# Interface edits in a minibinder against an Rce1 family protein

The target was a type II CAAX prenyl endopeptidase Rce1 family protein from Paracoccaceae.

Target sequence: MGWYLARGLGTVLLVPLVEELFFRDYLEGKLRLGQGRAWAVAAALVSASAFAALHDRWAEALVAGLVFSWVCRRRGRIGDAVLAHAVANAVVYGVAVTTGNLQII

Starting minibinder sequence: PSVAAQHRTLTIHLSVLADHAERELDRNGRAARRLLRLVRVLEPLVDAWFVLQVIAILRELADLIRHGGHGHHDPEFRRRVRRVLRRLFA

A model of the two together, with the target as the first chain:
Amino acid sequence: MGWYLARGLGTVLLVPLVEELFFRDYLEGKLRLGQGRAWAVAAALVSASAFAALHDRWAEALVAGLVFSWVCRRRGRIGDAVLAHAVANAVVYGVAVTTGNLQII
Amino acid sequence: PSVAAQHRTLTIHLSVLADHAERELDRNGRAARRLLRLVRVLEPLVDAWFVLQVIAILRELADLIRHGGHGHHDPEFRRRVRRVLRRLFA
């Protein structure tokens, strides 16, 4: 039973941590070619699109990526984006387990 | 995506982060060293998580064989086996 917990923690915490470090911290920073709101929005859109391209449910991933970017930029803290992503994954995982619909995970 | 594809993607993300941090050592060495340490902690955790996922899938396959192997001509059995294998390697 402990290893099922470790698998769940990987999905809920490890994956969001690596993904947000890459997409919000690294990629959006690299894509922000100038100062100002227009550059920040463009970087967020491109980063969220790249994030969505890696997912089968690309439309949901695009919306989620934009939300995580907004959460990150509100306070300038990557930890906020990681937490939001982890909560989203935990909700999806919990819904799948409680409804028996494992296709969504 | 399959477990193998996800592991590959996460490993690539960590590799790019490490390369970035190495390039930043001269300009922002404190932050770069922190990121490198984080990446080096995360790499084995990603590998361990991948191994756990593989083991879980192999256990699912073993359970399927034990409970559902009523004939190699059963299309439902074949479909379930194929689905499990695709989750691993797709």

All structures and binding outcomes here are computed predictions, not measurements.

## The hydrophobic faces of binder helices 1 and 2

Round 1 applied L10H/L42I to the starting design, the first template, and the verdict was much poorer predicted binding. Binder L10 had rested against target V18, and binder L42 against target L17, but the variant could not be placed reliably. A polar histidine may suit the valine poorly, although its effect was not separated from that of the isoleucine.

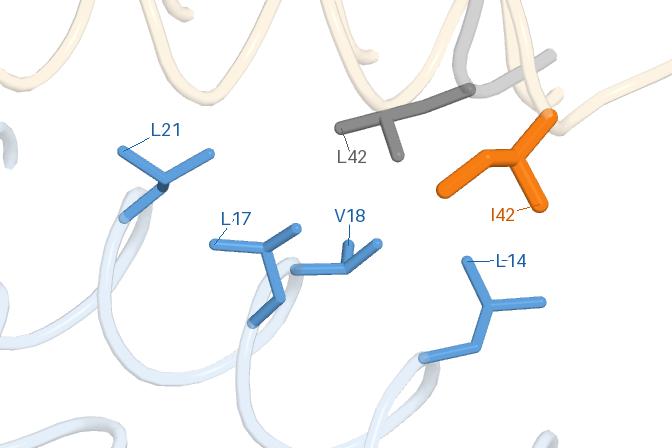
L42I overlaid on the template's pose, with the old side chain gray, the new one orange, and target L14, L17, V18 and L21 blue. Here and below, any dashes link polar atoms that lie close in one sampled model; only those that persist from model to model count as bonds in the text.

In round 2, the L38R mutant was expected to bind far less avidly than the template. Binder L38, on helix 2, had met target L21, and with arginine there no dependable binding mode emerged. In this template, trading a leucine pairing for a charge beside a nonpolar side chain was apparently too costly.

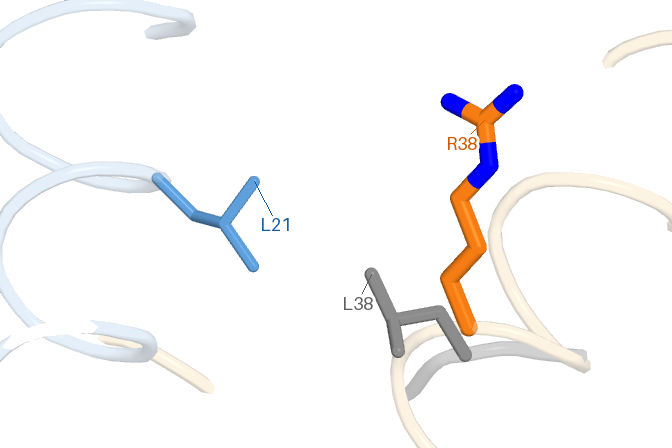
L38R overlaid on the template's pose, beside target L21.

With L45I/I65R in round 3, predicted binding came out stronger, and the variant became the template. Binder I45 kept the leucine's contact with target L14, while position 65 had no lasting contact before or after. Elsewhere, the binder's P1 backbone and Q6 gained hydrogen bonds to target R7, and binder Q53 gained one to target W3. Binder W49 lost its bond to the target R7 backbone, and binder I55 and R59 left target W3. The gain may reflect this resettling, but neither edit could be credited alone.

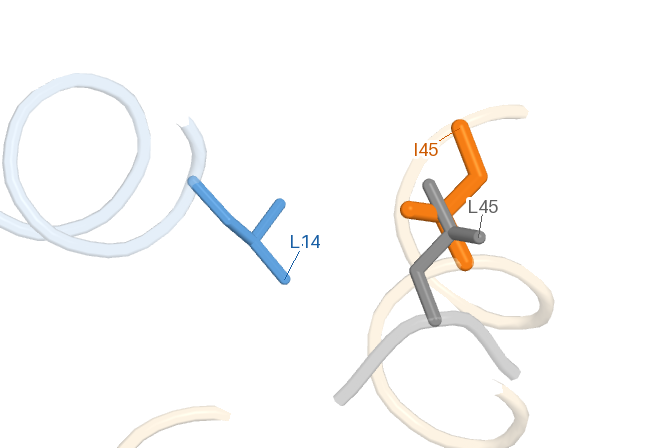
L45I beside target L14.

## Binder helix 1 and its surroundings

Round 4 assessed R23M, whose modelled binding was far weaker than the template's. Binder R23 had sat near the like-charged target K30, so a neutral residue might have relieved repulsion. Instead, the variant had no credible placement, a result the contacts did not explain.

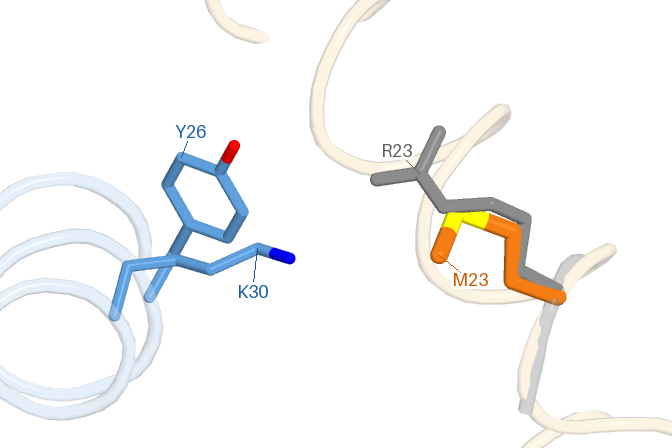
R23M overlaid on the template's pose, near target Y26 and K30.

In round 5, L17M/A56D made predicted binding much weaker. Binder L17 had nestled among target L21, F22 and Y26, and binder A56, on helix 2, had lain against target W3. The variant's position on the target was uncertain. A flexible methionine in the hydrophobic cluster, a carboxylate against the tryptophan, or both could have been responsible.

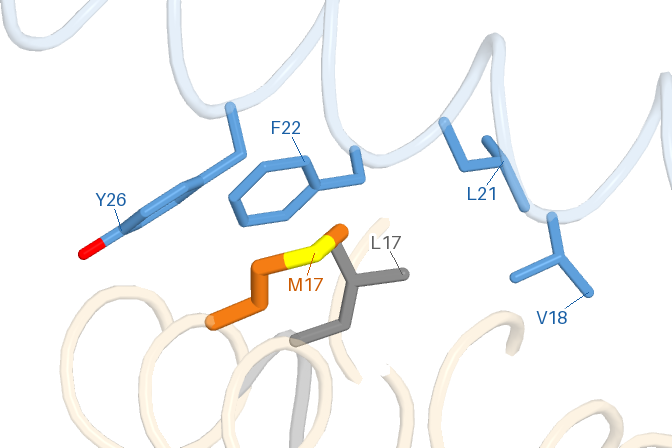
L17M among target V18, L21, F22 and Y26.

The result for H13L in round 6 was improved predicted binding, and the edit joined the template. Binder H13 had touched target V18, F22 and F23, whereas leucine retained V18 and F22. Binder R87, on helix 3, also came to rest against target Y4. Since position 13 gave up a contact, the benefit plausibly came from chemistry: a fully nonpolar side chain matches valine and phenylalanine better than a polar imidazole does.

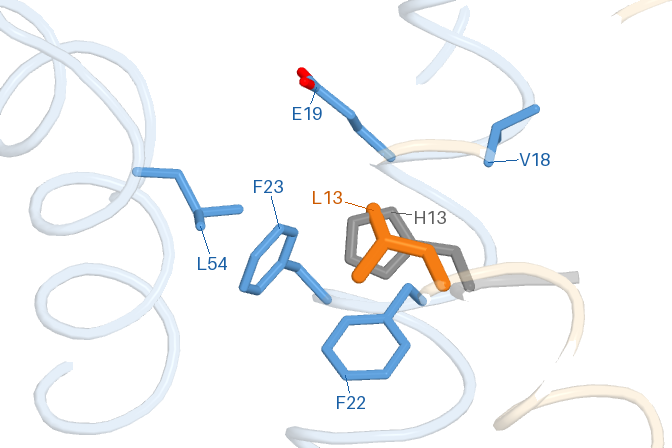
H13L with target V18, E19, F22, F23 and L54.

## Binder helix 2 and the surface around target L21

In round 7, the L38R/W49N mutant was predicted to bind far less avidly than the template. Besides changing the leucine against target L21, it removed binder W49, which had spanned target R7, G10, L14 and V15 and hydrogen-bonded to the target A6 backbone. No convincing complex resulted. Asparagine is too small to cover that surface, though this round could not apportion the loss.

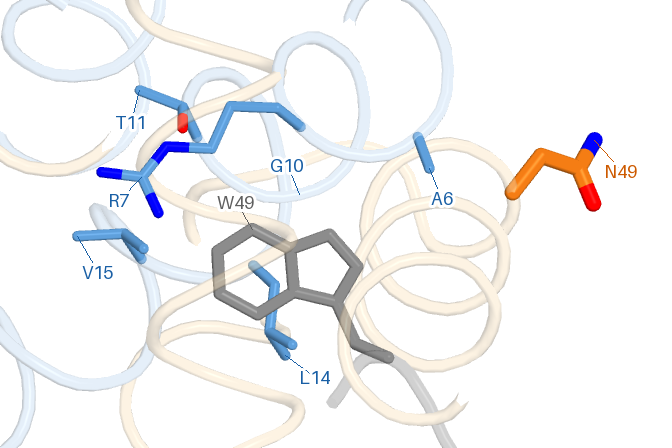
W49N overlaid on the template's pose, with target A6, R7, G10, T11, L14 and V15.

With T9H/L38R in round 8, computed binding came out about equal to that of the template, which was retained. Binder T9 had only grazed target L54, whereas histidine formed a hydrogen bond to target E19. Binder R38 kept little contact with target L21, but binder L35 moved against that residue, and binder L13 reached target E19. These additions may have offset the loss of L38.

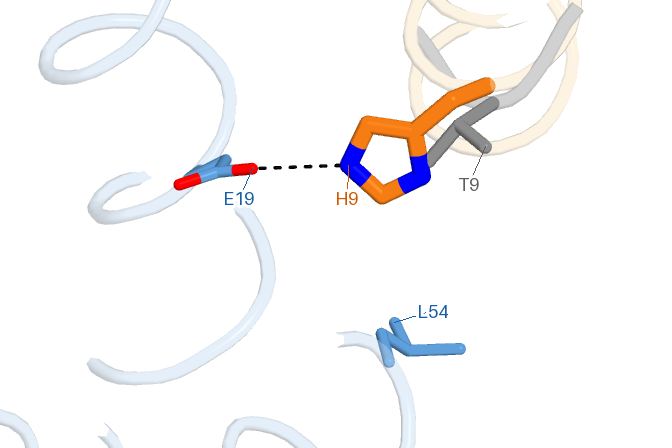
T9H near target E19 and L54.

Round 9 examined L35R/L38R, whose predicted binding was on par with the template's, and neither edit was kept. Binder L35 had lacked a consistent target partner, but arginine there made a salt bridge to target D25 and leaned on target Y26. Binder R38 merely brushed target L21 and D25, and binder R87 lost its packing against target Y4. L38R was thus tolerated here and in round 8, either because its partner edits compensated or because the template had become more forgiving since round 2.

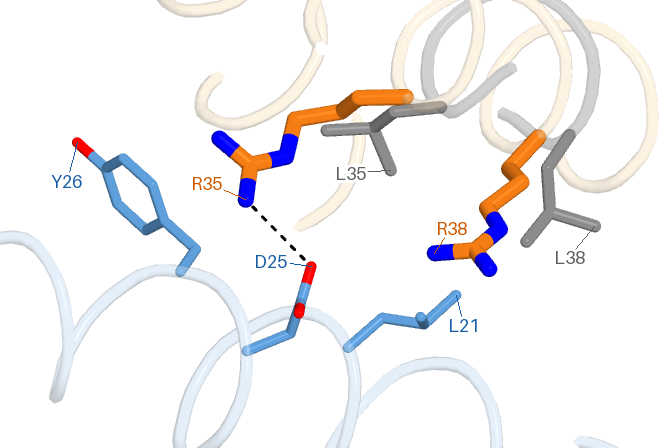
L35R/L38R with target L21, D25 and Y26.

## The target's aromatic residues and the helix between them

In round 10, L17I/R87W made modelled binding much weaker. Binder I17 held target L21 and F22 but no longer reached Y26. Binder W87 stayed against target W3 while losing the arginine's packing and hydrogen bond with target Y4. Binder V3 and Q53 also let go of target W3. Contacts thinned at both edited sites, so either edit could have contributed.

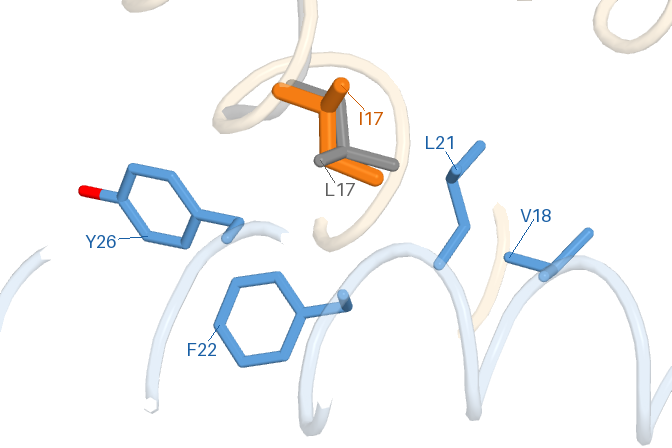
L17I among target V18, L21, F22 and Y26.

The verdict on W49N alone, in round 11, was far poorer predicted binding. Without the broad indole lying across the target helix from R7 to V15, the binder found no well-defined position. Target G10 has no side chain and probably leaves a hollow that suits a large, flat ring. This edit would have sufficed to account for the loss in round 7.

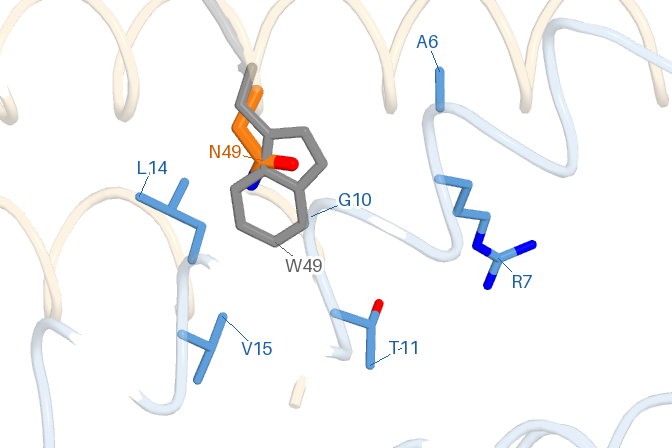
W49N with target A6, R7, G10, T11, L14 and V15.

In round 12, the V16I mutant was expected to bind much as the template did, and it was not adopted. Valine and isoleucine at this helix 1 position both lay against target F22 and Y26. The aromatic rings seemed to accommodate the slightly larger branched side chain without benefiting from it.

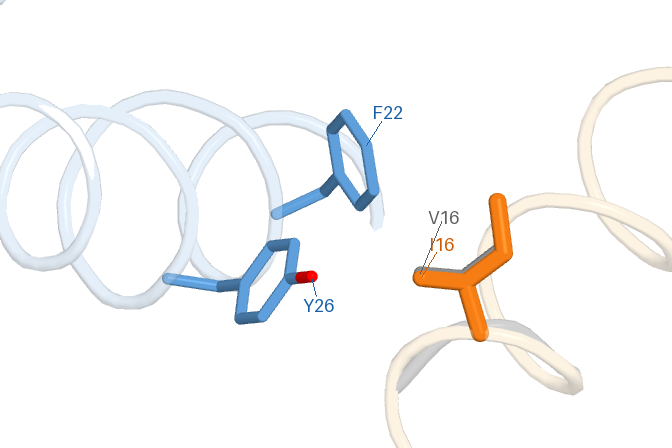
V16I against target F22 and Y26.

With R87Y in round 13, predicted binding came out far weaker than for the template. Tyrosine preserved the contact with target W3 but neither packed against nor hydrogen-bonded to target Y4. Target W3 also lost its contact with binder V3 and its hydrogen bond with binder Q53. The resemblance to round 10 suggested that a rigid aromatic ring could not reproduce arginine's flexible reach and polar tip.

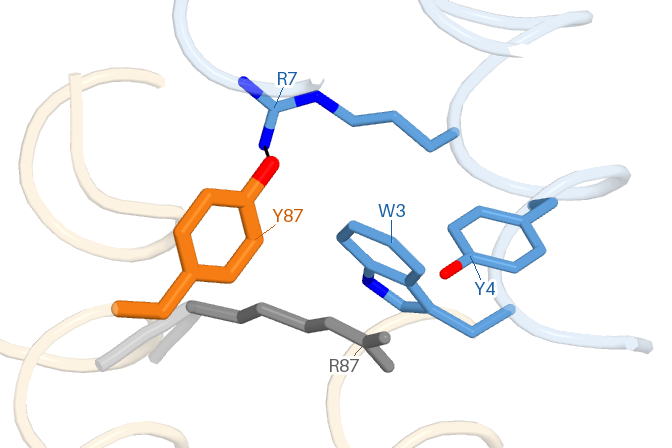
R87Y near target W3, Y4 and R7.

Round 14 concerned W49G, and its computed binding was much weaker than the template's. Glycine left no side chain to cover target G10 and its neighbours or to bond with the target A6 backbone, and no reliable arrangement was found. It may also have loosened binder helix 2, but loss of the indole was the explanation shared with W49N.

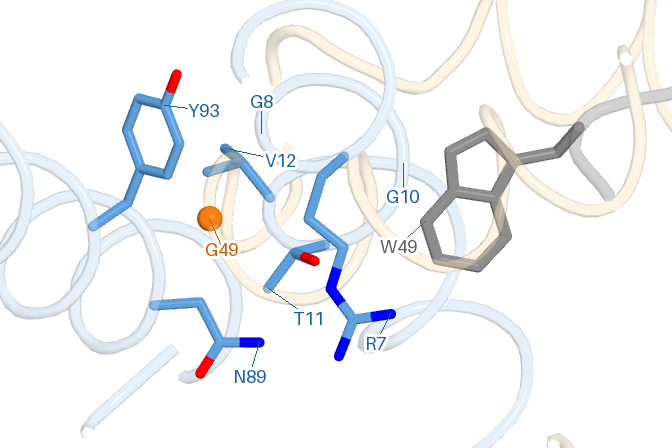
W49G overlaid on the template's pose, with target R7, G8, G10, T11, V12, N89 and Y93.

## The surfaces around target W3, R7 and L17

In round 15, Q6N/A56L made predicted binding far weaker. Binder Q6 had hydrogen-bonded to target R7, which the shorter asparagine scarcely reached. Binder L56 touched target G2 as well as W3, and binder L10 picked up target V15. However, binder Q53 lost its bond to target W3 and its packing against target R7, and binder R87 lost its bond to target Y4. The shorter amide, the bulkier leucine or both may have disturbed this polar network.

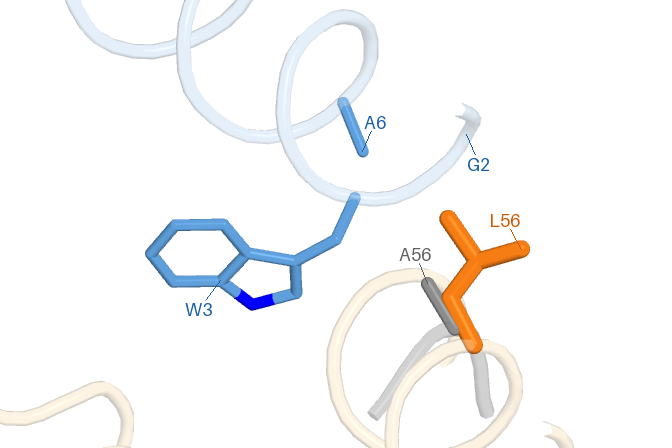
A56L beside target G2, W3 and A6.

The outcome for L42M/Q53S in round 16 was poorer predicted binding, though the drop was less severe. Binder M42 maintained the contact with target L17. Serine at position 53 only skimmed target A6, giving up glutamine's hydrogen bond to target W3 and its packing against W3 and R7. Binder Q6 and L10 gained target V15, but binder V46 lost target L14, and binder W49 lost target R7 and V15. The contacts pointed toward serine's short reach, although neither edit was tested alone.

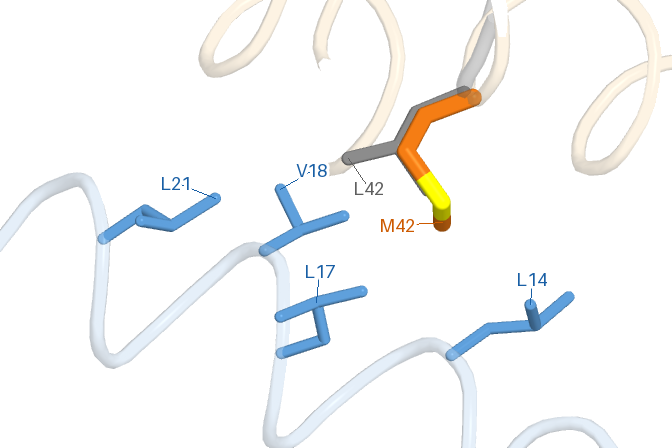
L42M with target L14, L17, V18 and L21.

In round 17, the W49L/Q53L mutant was predicted to bind much less avidly than the template. The original residues had hydrogen-bonded to the target's A6 backbone and W3, respectively, and the variant had no trustworthy placement. Leucine side chains can form neither bond, which suggested that hydrophobicity alone was insufficient for this pair of positions.

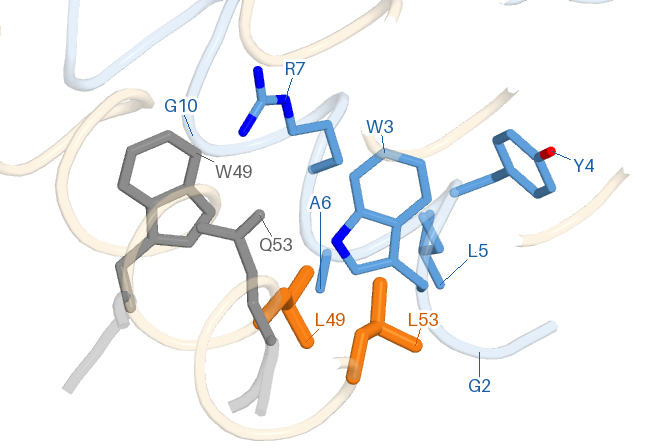
W49L/Q53L overlaid on the template's pose, with target G2 through R7 and G10.

With L42D/R87V in round 18, modelled binding came out far weaker than for the template. Aspartate put a charge where binder L42 had met target L17, and valine removed the group that had hydrogen-bonded to target Y4. The geometry of the complex became uncertain, and either change was a plausible cause.

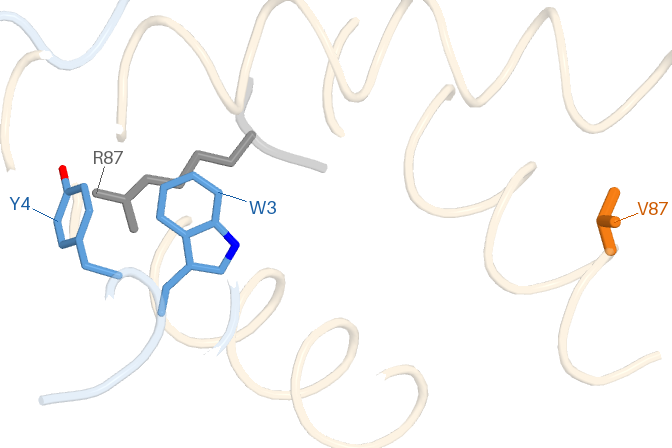
R87V overlaid on the template's pose, near target W3 and Y4.

## The interface as a whole

The best design carried H13L/L45I/I65R. It was predicted to bind far better than the starting design, and its interface was modelled with confidence.

Final sequence: PSVAAQHRTLTILLSVLADHAERELDRNGRAARRLLRLVRVLEPIVDAWFVLQVIAILRELADLRRHGGHGHHDPEFRRRVRRVLRRLFA

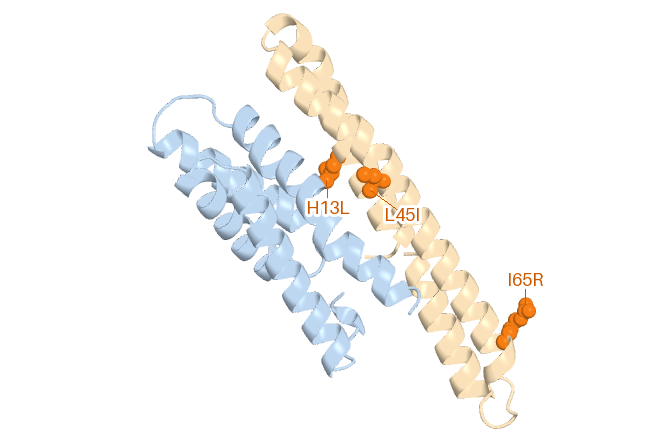
The final complex, with the target pale blue, the binder pale orange and the side chains changed by H13L/L45I/I65R as orange spheres.

The predictions favored a largely nonpolar binder face against target V18, L21, F22 and Y26. Binder leucines 10, 13, 14 and 17 supplied much of it, with leucine preferred over histidine at 13, and either valine or isoleucine served at 16. On helix 2, binder L38, L42, I45 and V46 continued that face along target L21, L17 and L14.

Nearer the target's N terminus, the predictions favored side chains that combine packing with hydrogen bonding. Single edits supported binder W49 over target G10 and binder R87 beside target W3 and Y4. Paired edits suggested, less firmly, keeping glutamine at binder positions 6 and 53 and a small residue at 56.

The predictions argued against shrinking binder W49, making position 87 aromatic or replacing R23 with methionine. New charges facing hydrophobic target residues were also best avoided: arginine at binder position 38 appeared only in variants that were neutral or far worse, and aspartate at 42 or 56 occurred only in pairs with much weaker predicted binding.